Minibinder substitutions against a Nocardioidaceae bacterium metalloprotease

The starting design is an 89-residue minibinder that lays its first strand alongside a strand of the target, a metalloprotease from a Nocardioidaceae bacterium.

Target sequence: MTDAGAGRRVRVVRSGGFAGMRLERELDLDQLDNTDAESWRRLIDSPAVQEPARVERPHPDGFSYRVVSDADGVDVTLPEQQLGAEDRSLLERALRPGPPETS

Starting binder: SDMNKLPLQMTASGGVIINIVIEKLKKNVYNLEITIKGHVMPAKLTLKGGEIDLDVDAKTKIEKRLMKKFFDEIILVFKEVFKPELAAQ

Backbone model:
Amino acid sequence: MTDAGAGRRVRVVRSGGFAGMRLERELDLDQLDNTDAESWRRLIDSPAVQEPARVERPHPDGFSYRVVSDADGVDVTLPEQQLGAEDRSLLERALRPGPPETS
Amino acid sequence: SDMNKLPLQMTASGGVIINIVIEKLKKNVYNLEITIKGHVMPAKLTLKGGEIDLDVDAKTKIEKRLMKKFFDEIILVFKEVFKPELAAQ
Repeated sequence: MTDAGAGRRVRVVRSGGFAGMRLERELDLDQLDNTDAESWRRLIDSPAVQEPARVERPHPDGFSYRVVSDADGVDVTLPEQQLGAEDRSLLERALRPGPPETS
Repeated sequence: SDMNKLPLQMTASGGVIINIVIEKLKKNVYNLEITIKGHVMPAKLTLKGGEIDLDVDAKTKIEKRLMKKFFDEIILVFKEVFKPELAAQ
């Protein structure tokens, strides 16, 4: 491995709401500032991701977030109701149009 | 930083799938690529005054008909997608 800039990638998909809306973004966690990178590590290590609930609650007006990380062996879908405000804000920043948030 | 595109998919009336790729040019200004039934149309989206201004480069009669048919549904989806940016106006 000779590419020192290769990063850990996470794919985030938001589904739900009206019109079958689906937003998708792949992030390189190594390109985030340290605060957001730490927040992503905390999310991936959290019980919500490591011990996902069996009950799926897709509502027409609600969102669900799929988080996929091959490096961490993660592919989970989290209804927005299962997320704390900090985690939801992190996922929403990842899916805003334009470059990922740096603060 | 060069992976600045956000793919969006929506399902419109009649089960029609619309794919949109969003690329930010600068604050409140975005390039879009809108695909409906295989027709690919460039567009520009501007946020100002809490409103969405969507200018689609629909060249053919079919493209113009598709945009006329689905424009309002696309705007509603964009109001949700850009909700934080619009609230910050």

Binder P7, Q9 and T11 form backbone hydrogen bonds with target E24, R22 and A19. Binder L6 and L8 cover a nonpolar patch around target M21 and L23, the binder's helix rests against target F18 and M21, and binder L6, I22, Y30 and F82 surround target P97.

All structures and outcomes here are model predictions, untested by experiment. Each step makes substitutions in the parent, the best binder so far, and is compared with it.

1. L8->F + K24->F + P84->E. In the parent, L8 lies against target M21 and L23, K24 against target G98 and P84 against target R96. Carrying these substitutions, the binder is predicted to interact more weakly, so the parent stays. F8 keeps the leucine's partners, F24 also reaches target P99, and E84 forms a salt bridge with target R96. These contacts do not explain the loss.

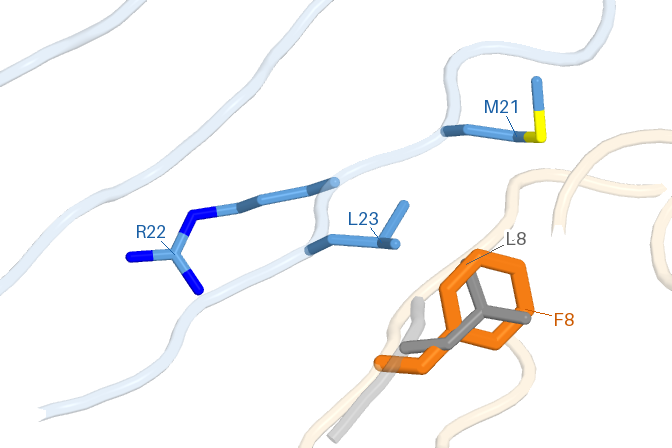
L8->F beside target M21, R22 and L23, with the old side chain gray, the new one orange and target residues blue. Only one of the repeated predictions is pictured each time, with dashes for its possible hydrogen bonds; the description keeps to bonds found in a majority of the models.

2. L6->Q + I22->E + P84->V. L6 touches target L23, L95 and P97, while I22 meets target P97 and P84 meets target R96. Predicted binding is impaired, and the parent is kept. The pose shifts: Q6 pairs with target E26, Q9 with target E24, and L8 leaves target M21 and L23. E22 gains a salt bridge to target R25, but binder K5 now sits near that like charge. Replacing nonpolar side chains with polar ones may let the strand slip out of register.

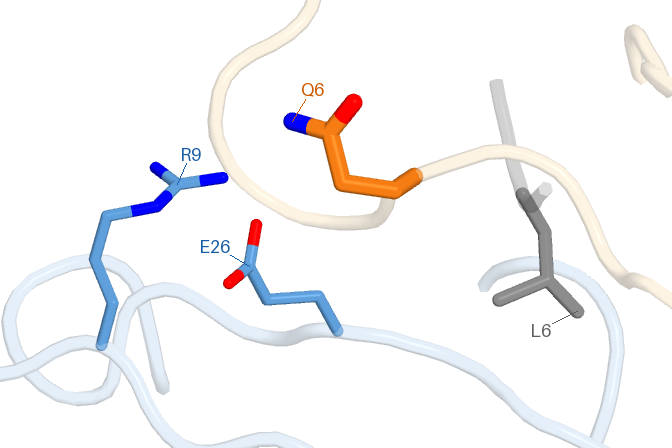
L6->Q with target R9 and E26, the old binder laid onto the new pose.

3. E80->A. This helix glutamate rests against target M21 and F63. Once it becomes alanine, the modelled interaction is undermined, and the substitution is dropped. A80 touches target F18 instead. New links elsewhere, including a salt bridge from binder E85 to target R96, apparently do not make up for the longer side chain's packing.

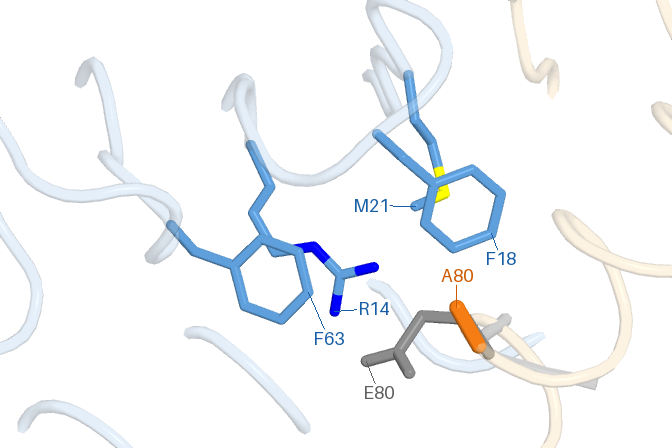
E80->A with target R14, F18, M21 and F63.

4. L76->P. The leucine, also in the helix, contacts target F18. The prediction is that this is probably a better binder, and it becomes the parent. P76 still touches target F18, so the contacts leave the gain unexplained. Proline usually disturbs a helix, and here it might reshape the backbone favorably.

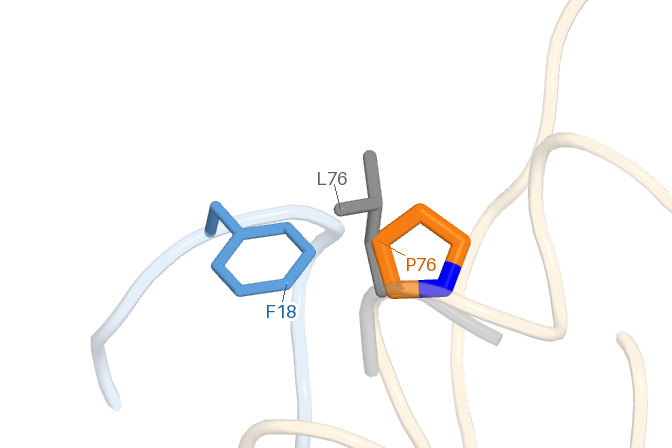
L76->P beside target F18.

5. M10->H + K24->I + E80->Q + V81->I. M10 grazes target A19 and G20, and V81 grazes target M21, L23 and P97. K24 contacts target G98, and E80 now lies on target F18 and M21. With these substitutions, the complex is expected to be much less stable, and the parent stands. The binder has no reliable placement, so no single substitution can be blamed.

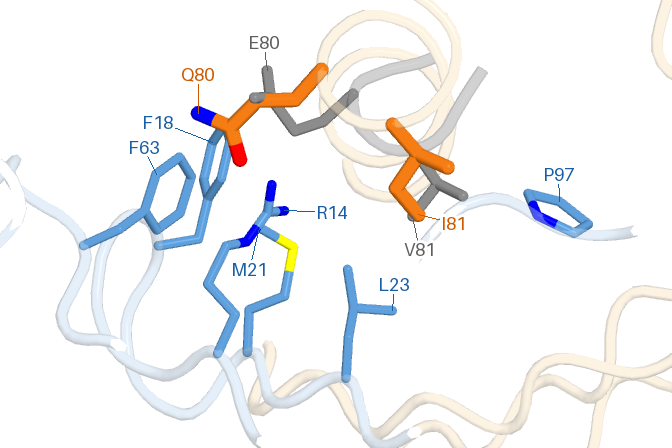
E80->Q and V81->I with target F18, M21, L23, F63 and P97.

6. E80->A. The substitution returns in the P76 background, where E80 touches target F18 and M21. Carrying it, the binder has a weaker predicted interaction than the parent, which is retained. A80 keeps target F18 but loses target M21, although binder V81 settles against target P97. As in step 3, alanine seems too short to cover the methionine.

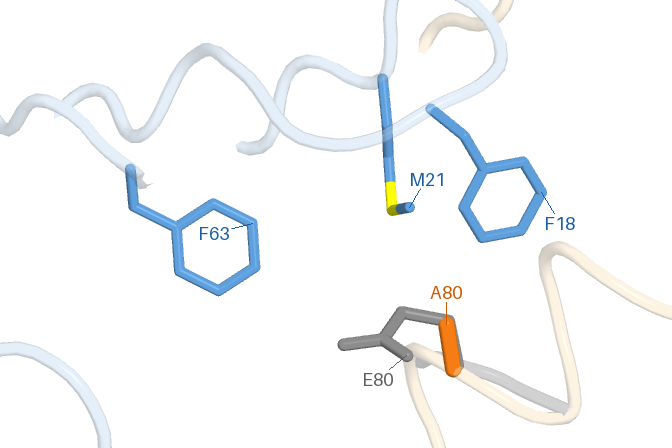
E80->A with target F18, M21 and F63.

7. L8->A + Y30->W + P76->A. L8 covers target M21 and L23, Y30 meets target P97, and P76 meets target F18. Computed binding is severely impaired, leaving the parent in place. No trustworthy pose emerges. Shortening L8 could leave a cavity over the nonpolar patch, though the other substitutions may contribute.

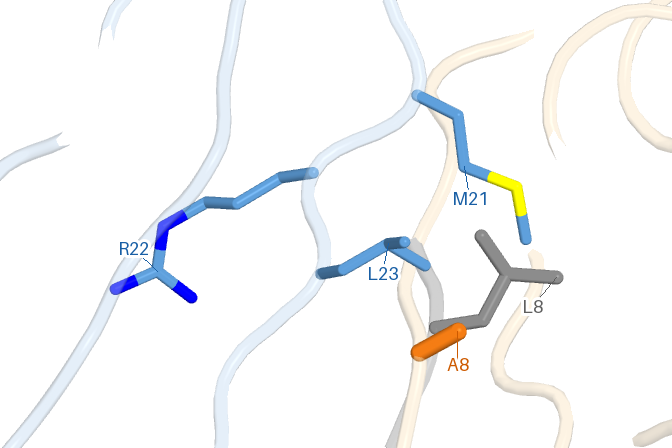
L8->A with target M21, R22 and L23.

8. L6->K + P7->M + E80->L. L6 sits among target L23, R25, L95 and P97, P7 pairs with the backbone of target E24, and E80 contacts target F18 and M21. Once these are made, the predicted interaction is badly undermined, and the variant is discarded. Its placement is uncertain. A lysine would plausibly be unwelcome in a largely nonpolar site next to an arginine.

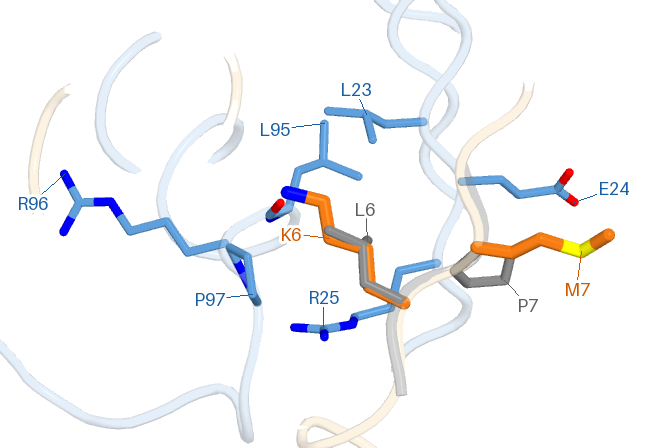
L6->K and P7->M with target L23, E24, R25, L95 and P97, the variant laid onto the parent's pose.

9. M3->N + I22->M + E80->K. M3, in a loop, touches target P100, I22 touches target P97, and E80 lies on target F18 and M21. By prediction this is probably a far worse binder, so the parent continues. No dependable pose is found. The charge reversal at position 80 is one possible cause, but it is not tested alone.

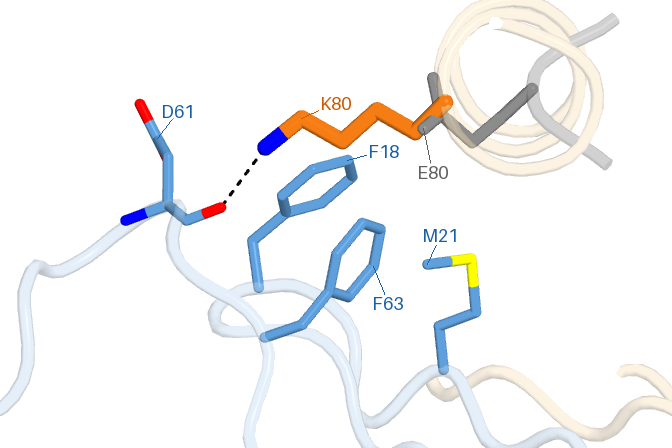
E80->K with target F18, M21, D61 and F63.

10. L6->F + K24->A + F82->S + E85->I. L6 and F82 both contact target P97, with L6 also reaching target L23, R25 and L95. K24 meets target G98, and E85 brushes target R96 and P97. Assuming the binder acquires this set, the complex is expected to be far less stable, and the parent is unchanged. The model cannot settle on a pose. The small A24 and S82 may remove support from the target's proline-rich loop.

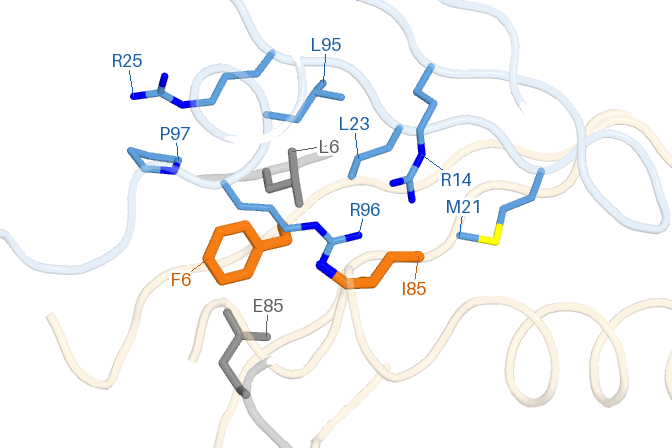
L6->F and E85->I with target L23, R25, L95, R96 and P97.

11. P7->G + I22->Y + P76->V + E80->K. P7 pairs with target E24, I22 contacts target P97, and P76 and E80 share target F18, with E80 also on target M21. The predicted interaction is much weaker than that of the parent, which stays. G7 keeps the backbone bond, but Y22 moves to target L23, V76 has no lasting contact and K80 loses target M21. Binder T11 switches from target A19 to G20. Looser helix packing and a more flexible strand could both contribute.

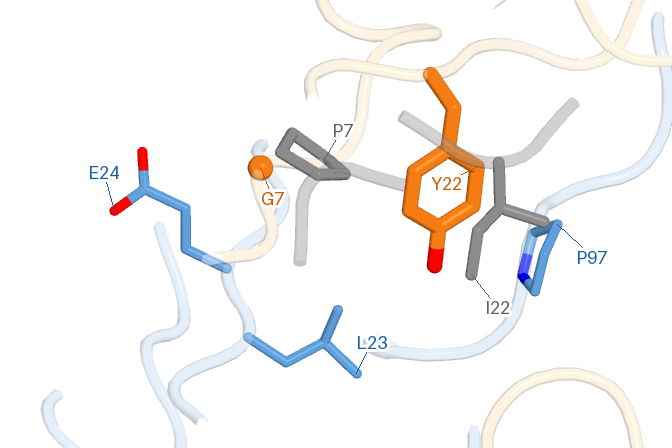
P7->G and I22->Y with target L23, E24 and P97.

12. K24->I + Y30->I + E80->K. K24 and Y30 rest against target G98 and P97 respectively, and E80 against target F18 and M21. Predicted binding is greatly impaired, and none of these is kept. There is no credible pose to inspect. Losing the tyrosine may matter, since aromatic rings stack well on proline, but K80 also appears in the poor variants of steps 9 and 11.

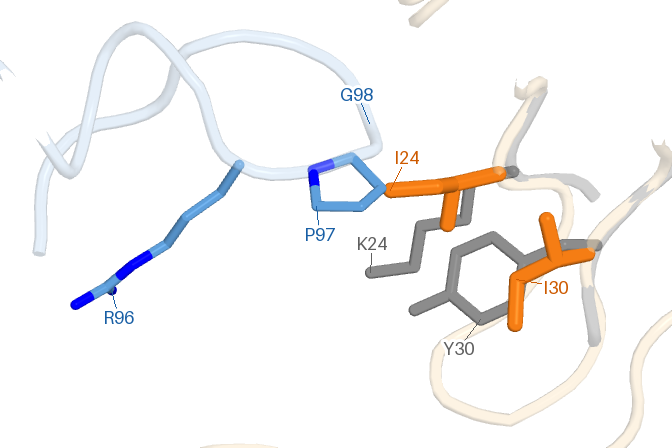
K24->I and Y30->I with target R96, P97 and G98, the variant laid onto the parent's pose.

13. P7->F + N28->D + D55->V. P7 hydrogen-bonds to the backbone of target E24, while N28 and D55 have no lasting target contact. Once these are made, the modelled interaction is greatly strengthened, and the variant becomes the parent. F7 keeps the backbone bond, and D28 and V55 stay off the interface. Binder M3 gains packing on target R9 and E26, and binder N4 bonds to the backbone of target G98. Removing proline may regularize the strand and help seat the N-terminal loop, although the substitutions' effects cannot be separated.

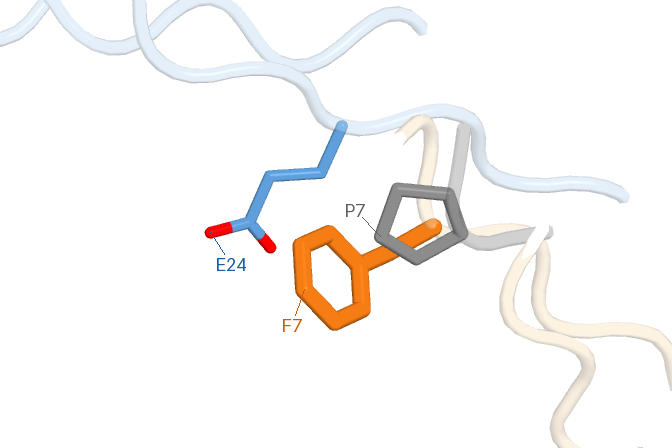
P7->F beside target E24.

14. M3->I + K5->G + L8->E + E80->V. M3 contacts target R9, E26 and D28 and bonds to target R25 through the backbone, while K5 skims target E24 and R25. L8 covers target M21 and L23, and E80 meets target F18 and M21. The model rates this as probably a much worse binder, and the parent holds. The pose is unresolved. Burying a carboxylate at position 8 would likely be costly.

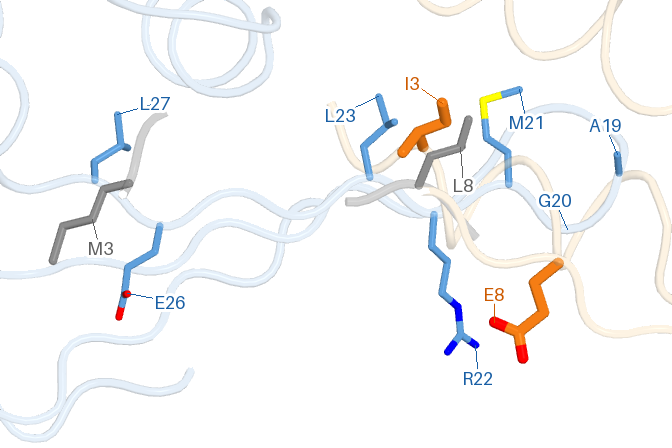
M3->I and L8->E with target M21, L23, E26 and L27, the variant laid onto the parent's pose.

15. L8->D + T11->M + E85->P. L8 lies over target M21 and L23, T11 pairs with target A19, and E85 forms a salt bridge with target R96. With this set, the complex is expected to be much less stable, so it is set aside. No convincing placement results. Aspartate presumably suits the nonpolar patch poorly, and proline cannot supply the salt bridge.

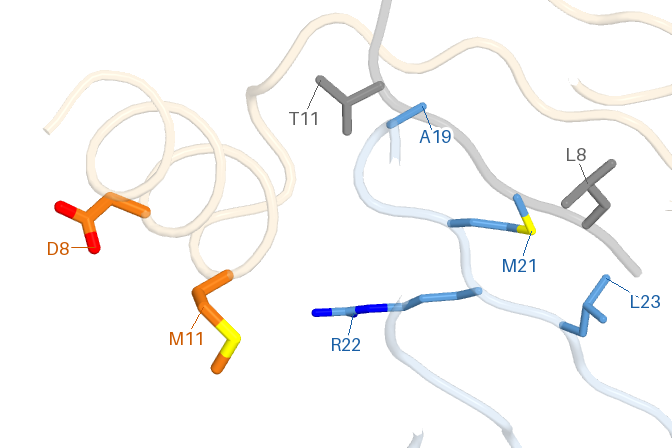
L8->D and T11->M with target A19, M21, R22 and L23, the variant laid onto the parent's pose.

16. N4->G + L6->F + M10->F + F82->H. N4 bonds to target G98 and touches target P99, L6 contacts target L23, L95 and P97, M10 grazes target A19 and G20, and F82 meets target P97. Carrying these, the binder is predicted to interact far more weakly, and the parent remains. G4 disengages, F10 touches target A19 and H82 stays on target P97. F6 picks up target R25 and R96, but both it and binder V81 lose target L23. The ring may fit this site less well than leucine.

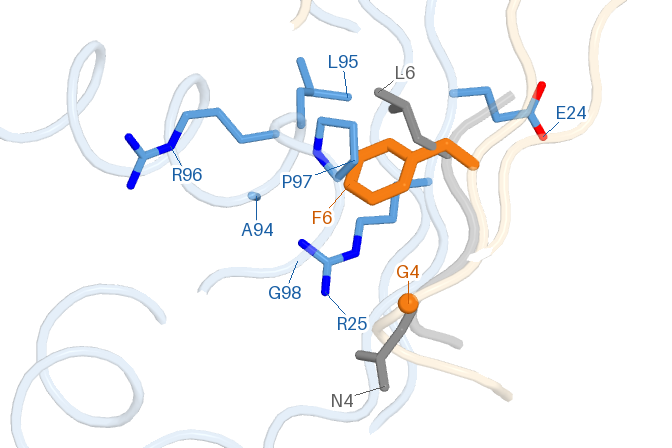
L6->F and N4->G with target R25, L95, R96, P97 and G98.

17. L6->Y + L8->I + K24->T. L6 and L8 share target L23, with L6 also on target L95 and P97 and L8 on target M21. K24 contacts target G98. Computed binding is strongly impaired, and the parent carries on. Y6 and T24 hydrogen-bond to the backbones of target L95 and G98. However, I8 loses target M21, binder I22 leaves target P97, and the bond from binder N4 to target G98 disappears. The new bonds apparently cannot offset the disturbed packing.

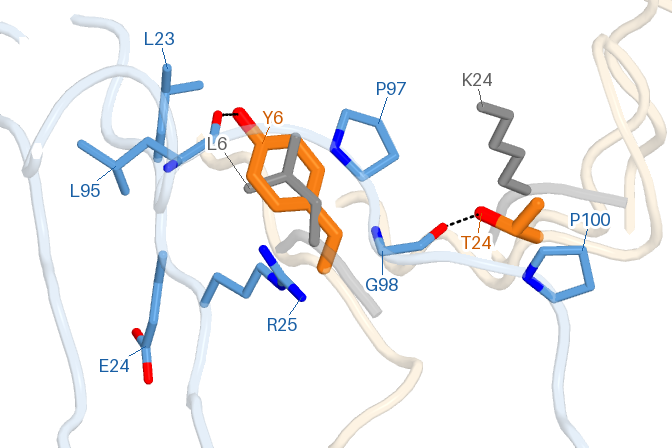
L6->Y and K24->T with target L23, R25, L95, P97, G98 and P100.

18. N4->K + E33->Q + E63->Q + F78->L. N4 bonds to the backbone of target G98 and rests against target G98 and P99, and the others make no persistent target contact. Once these are made, the predicted interaction is strengthened, giving a new parent. K4 only brushes target R25 and P99, and the others remain off the interface. Binder M3 trades target R9 and E26 for Q31 and P100, and binder L6 gains target R25. The repositioned loop may help, but no substitution can be credited individually.

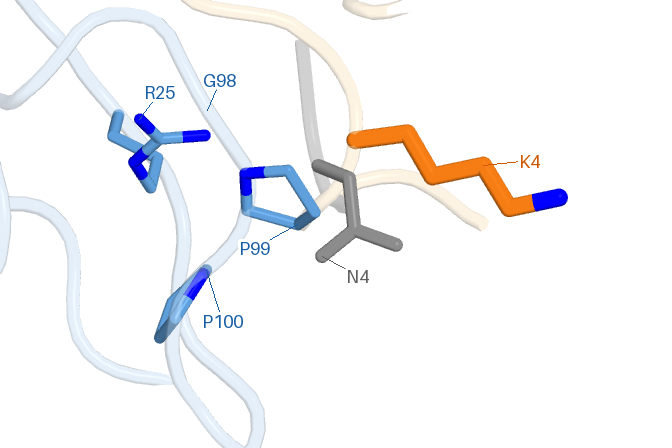
N4->K with target R25, G98, P99 and P100.

19. D2->G + F7->W + F82->L + E85->H. D2 grazes target E26, F7 pairs with target E24, and F82 and E85 contact target P97, with E85 also salt-bridged to target R96. The prediction is that this is probably a far worse binder, and the parent is retained. G2 loses contact, W7 adds packing on target E24 and L82 stays on target P97, but H85 only skims the loop. Binder M3 leaves target P100 and binder K24 leaves target G98. Losing the salt bridge and loosening this loop plausibly explain the drop.

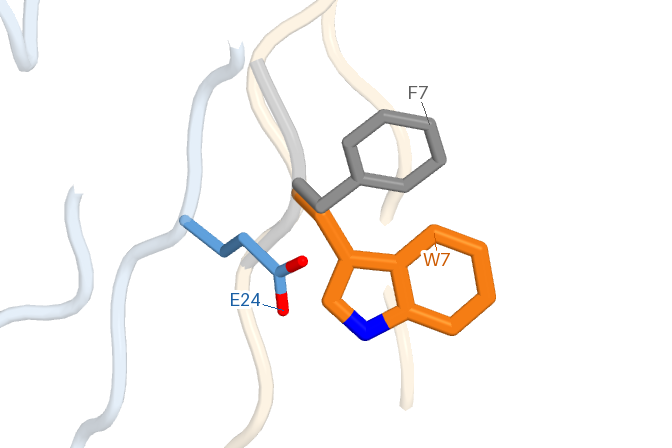
F7->W beside target E24.

The best design overall comes from step 18 and is predicted to bind far better than the start, with a confidently modelled interface. It carries N4->K + P7->F + N28->D + E33->Q + D55->V + E63->Q + L76->P + F78->L.

Final binder: SDMKKLFLQMTASGGVIINIVIEKLKKDVYNLQITIKGHVMPAKLTLKGGEIDLVVDAKTKIQKRLMKKFFDEIIPVLKEVFKPELAAQ

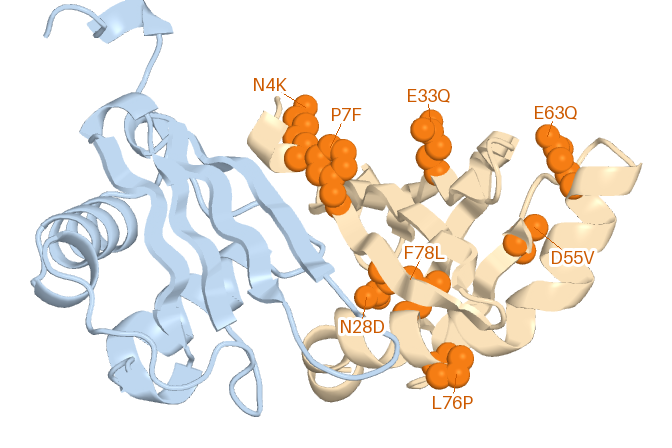
The final complex, with the target pale blue, the binder pale orange and side chains that differ from the start as orange spheres.

The predictions favor a binder strand paired through the backbones of positions 7, 9 and 11 with target E24, R22 and A19, and leucines at binder positions 6 and 8 covering target L95, L23 and M21. In the helix, they favor nonpolar V77 and V81 on the same patch, E80 reaching target M21, and proline over leucine at 76. The target's proline-rich loop is best served by aromatic Y30 and F82 against P97, K24 along G98 and P99, and acidic E85 opposite R96. Binder M3 adds a flexible nonpolar contact around target L27, L32 and P100.

The predictions argue against alanine at binder position 80 and, less directly, against charged, polar, small or aromatic replacements for binder L6 and L8, or giving up the E85 salt bridge. Those latter warnings, like the support for F7 and K4, rest on combined substitutions. Extra hydrogen bonds or salt bridges are not favored when they come at the cost of strand register or nonpolar packing.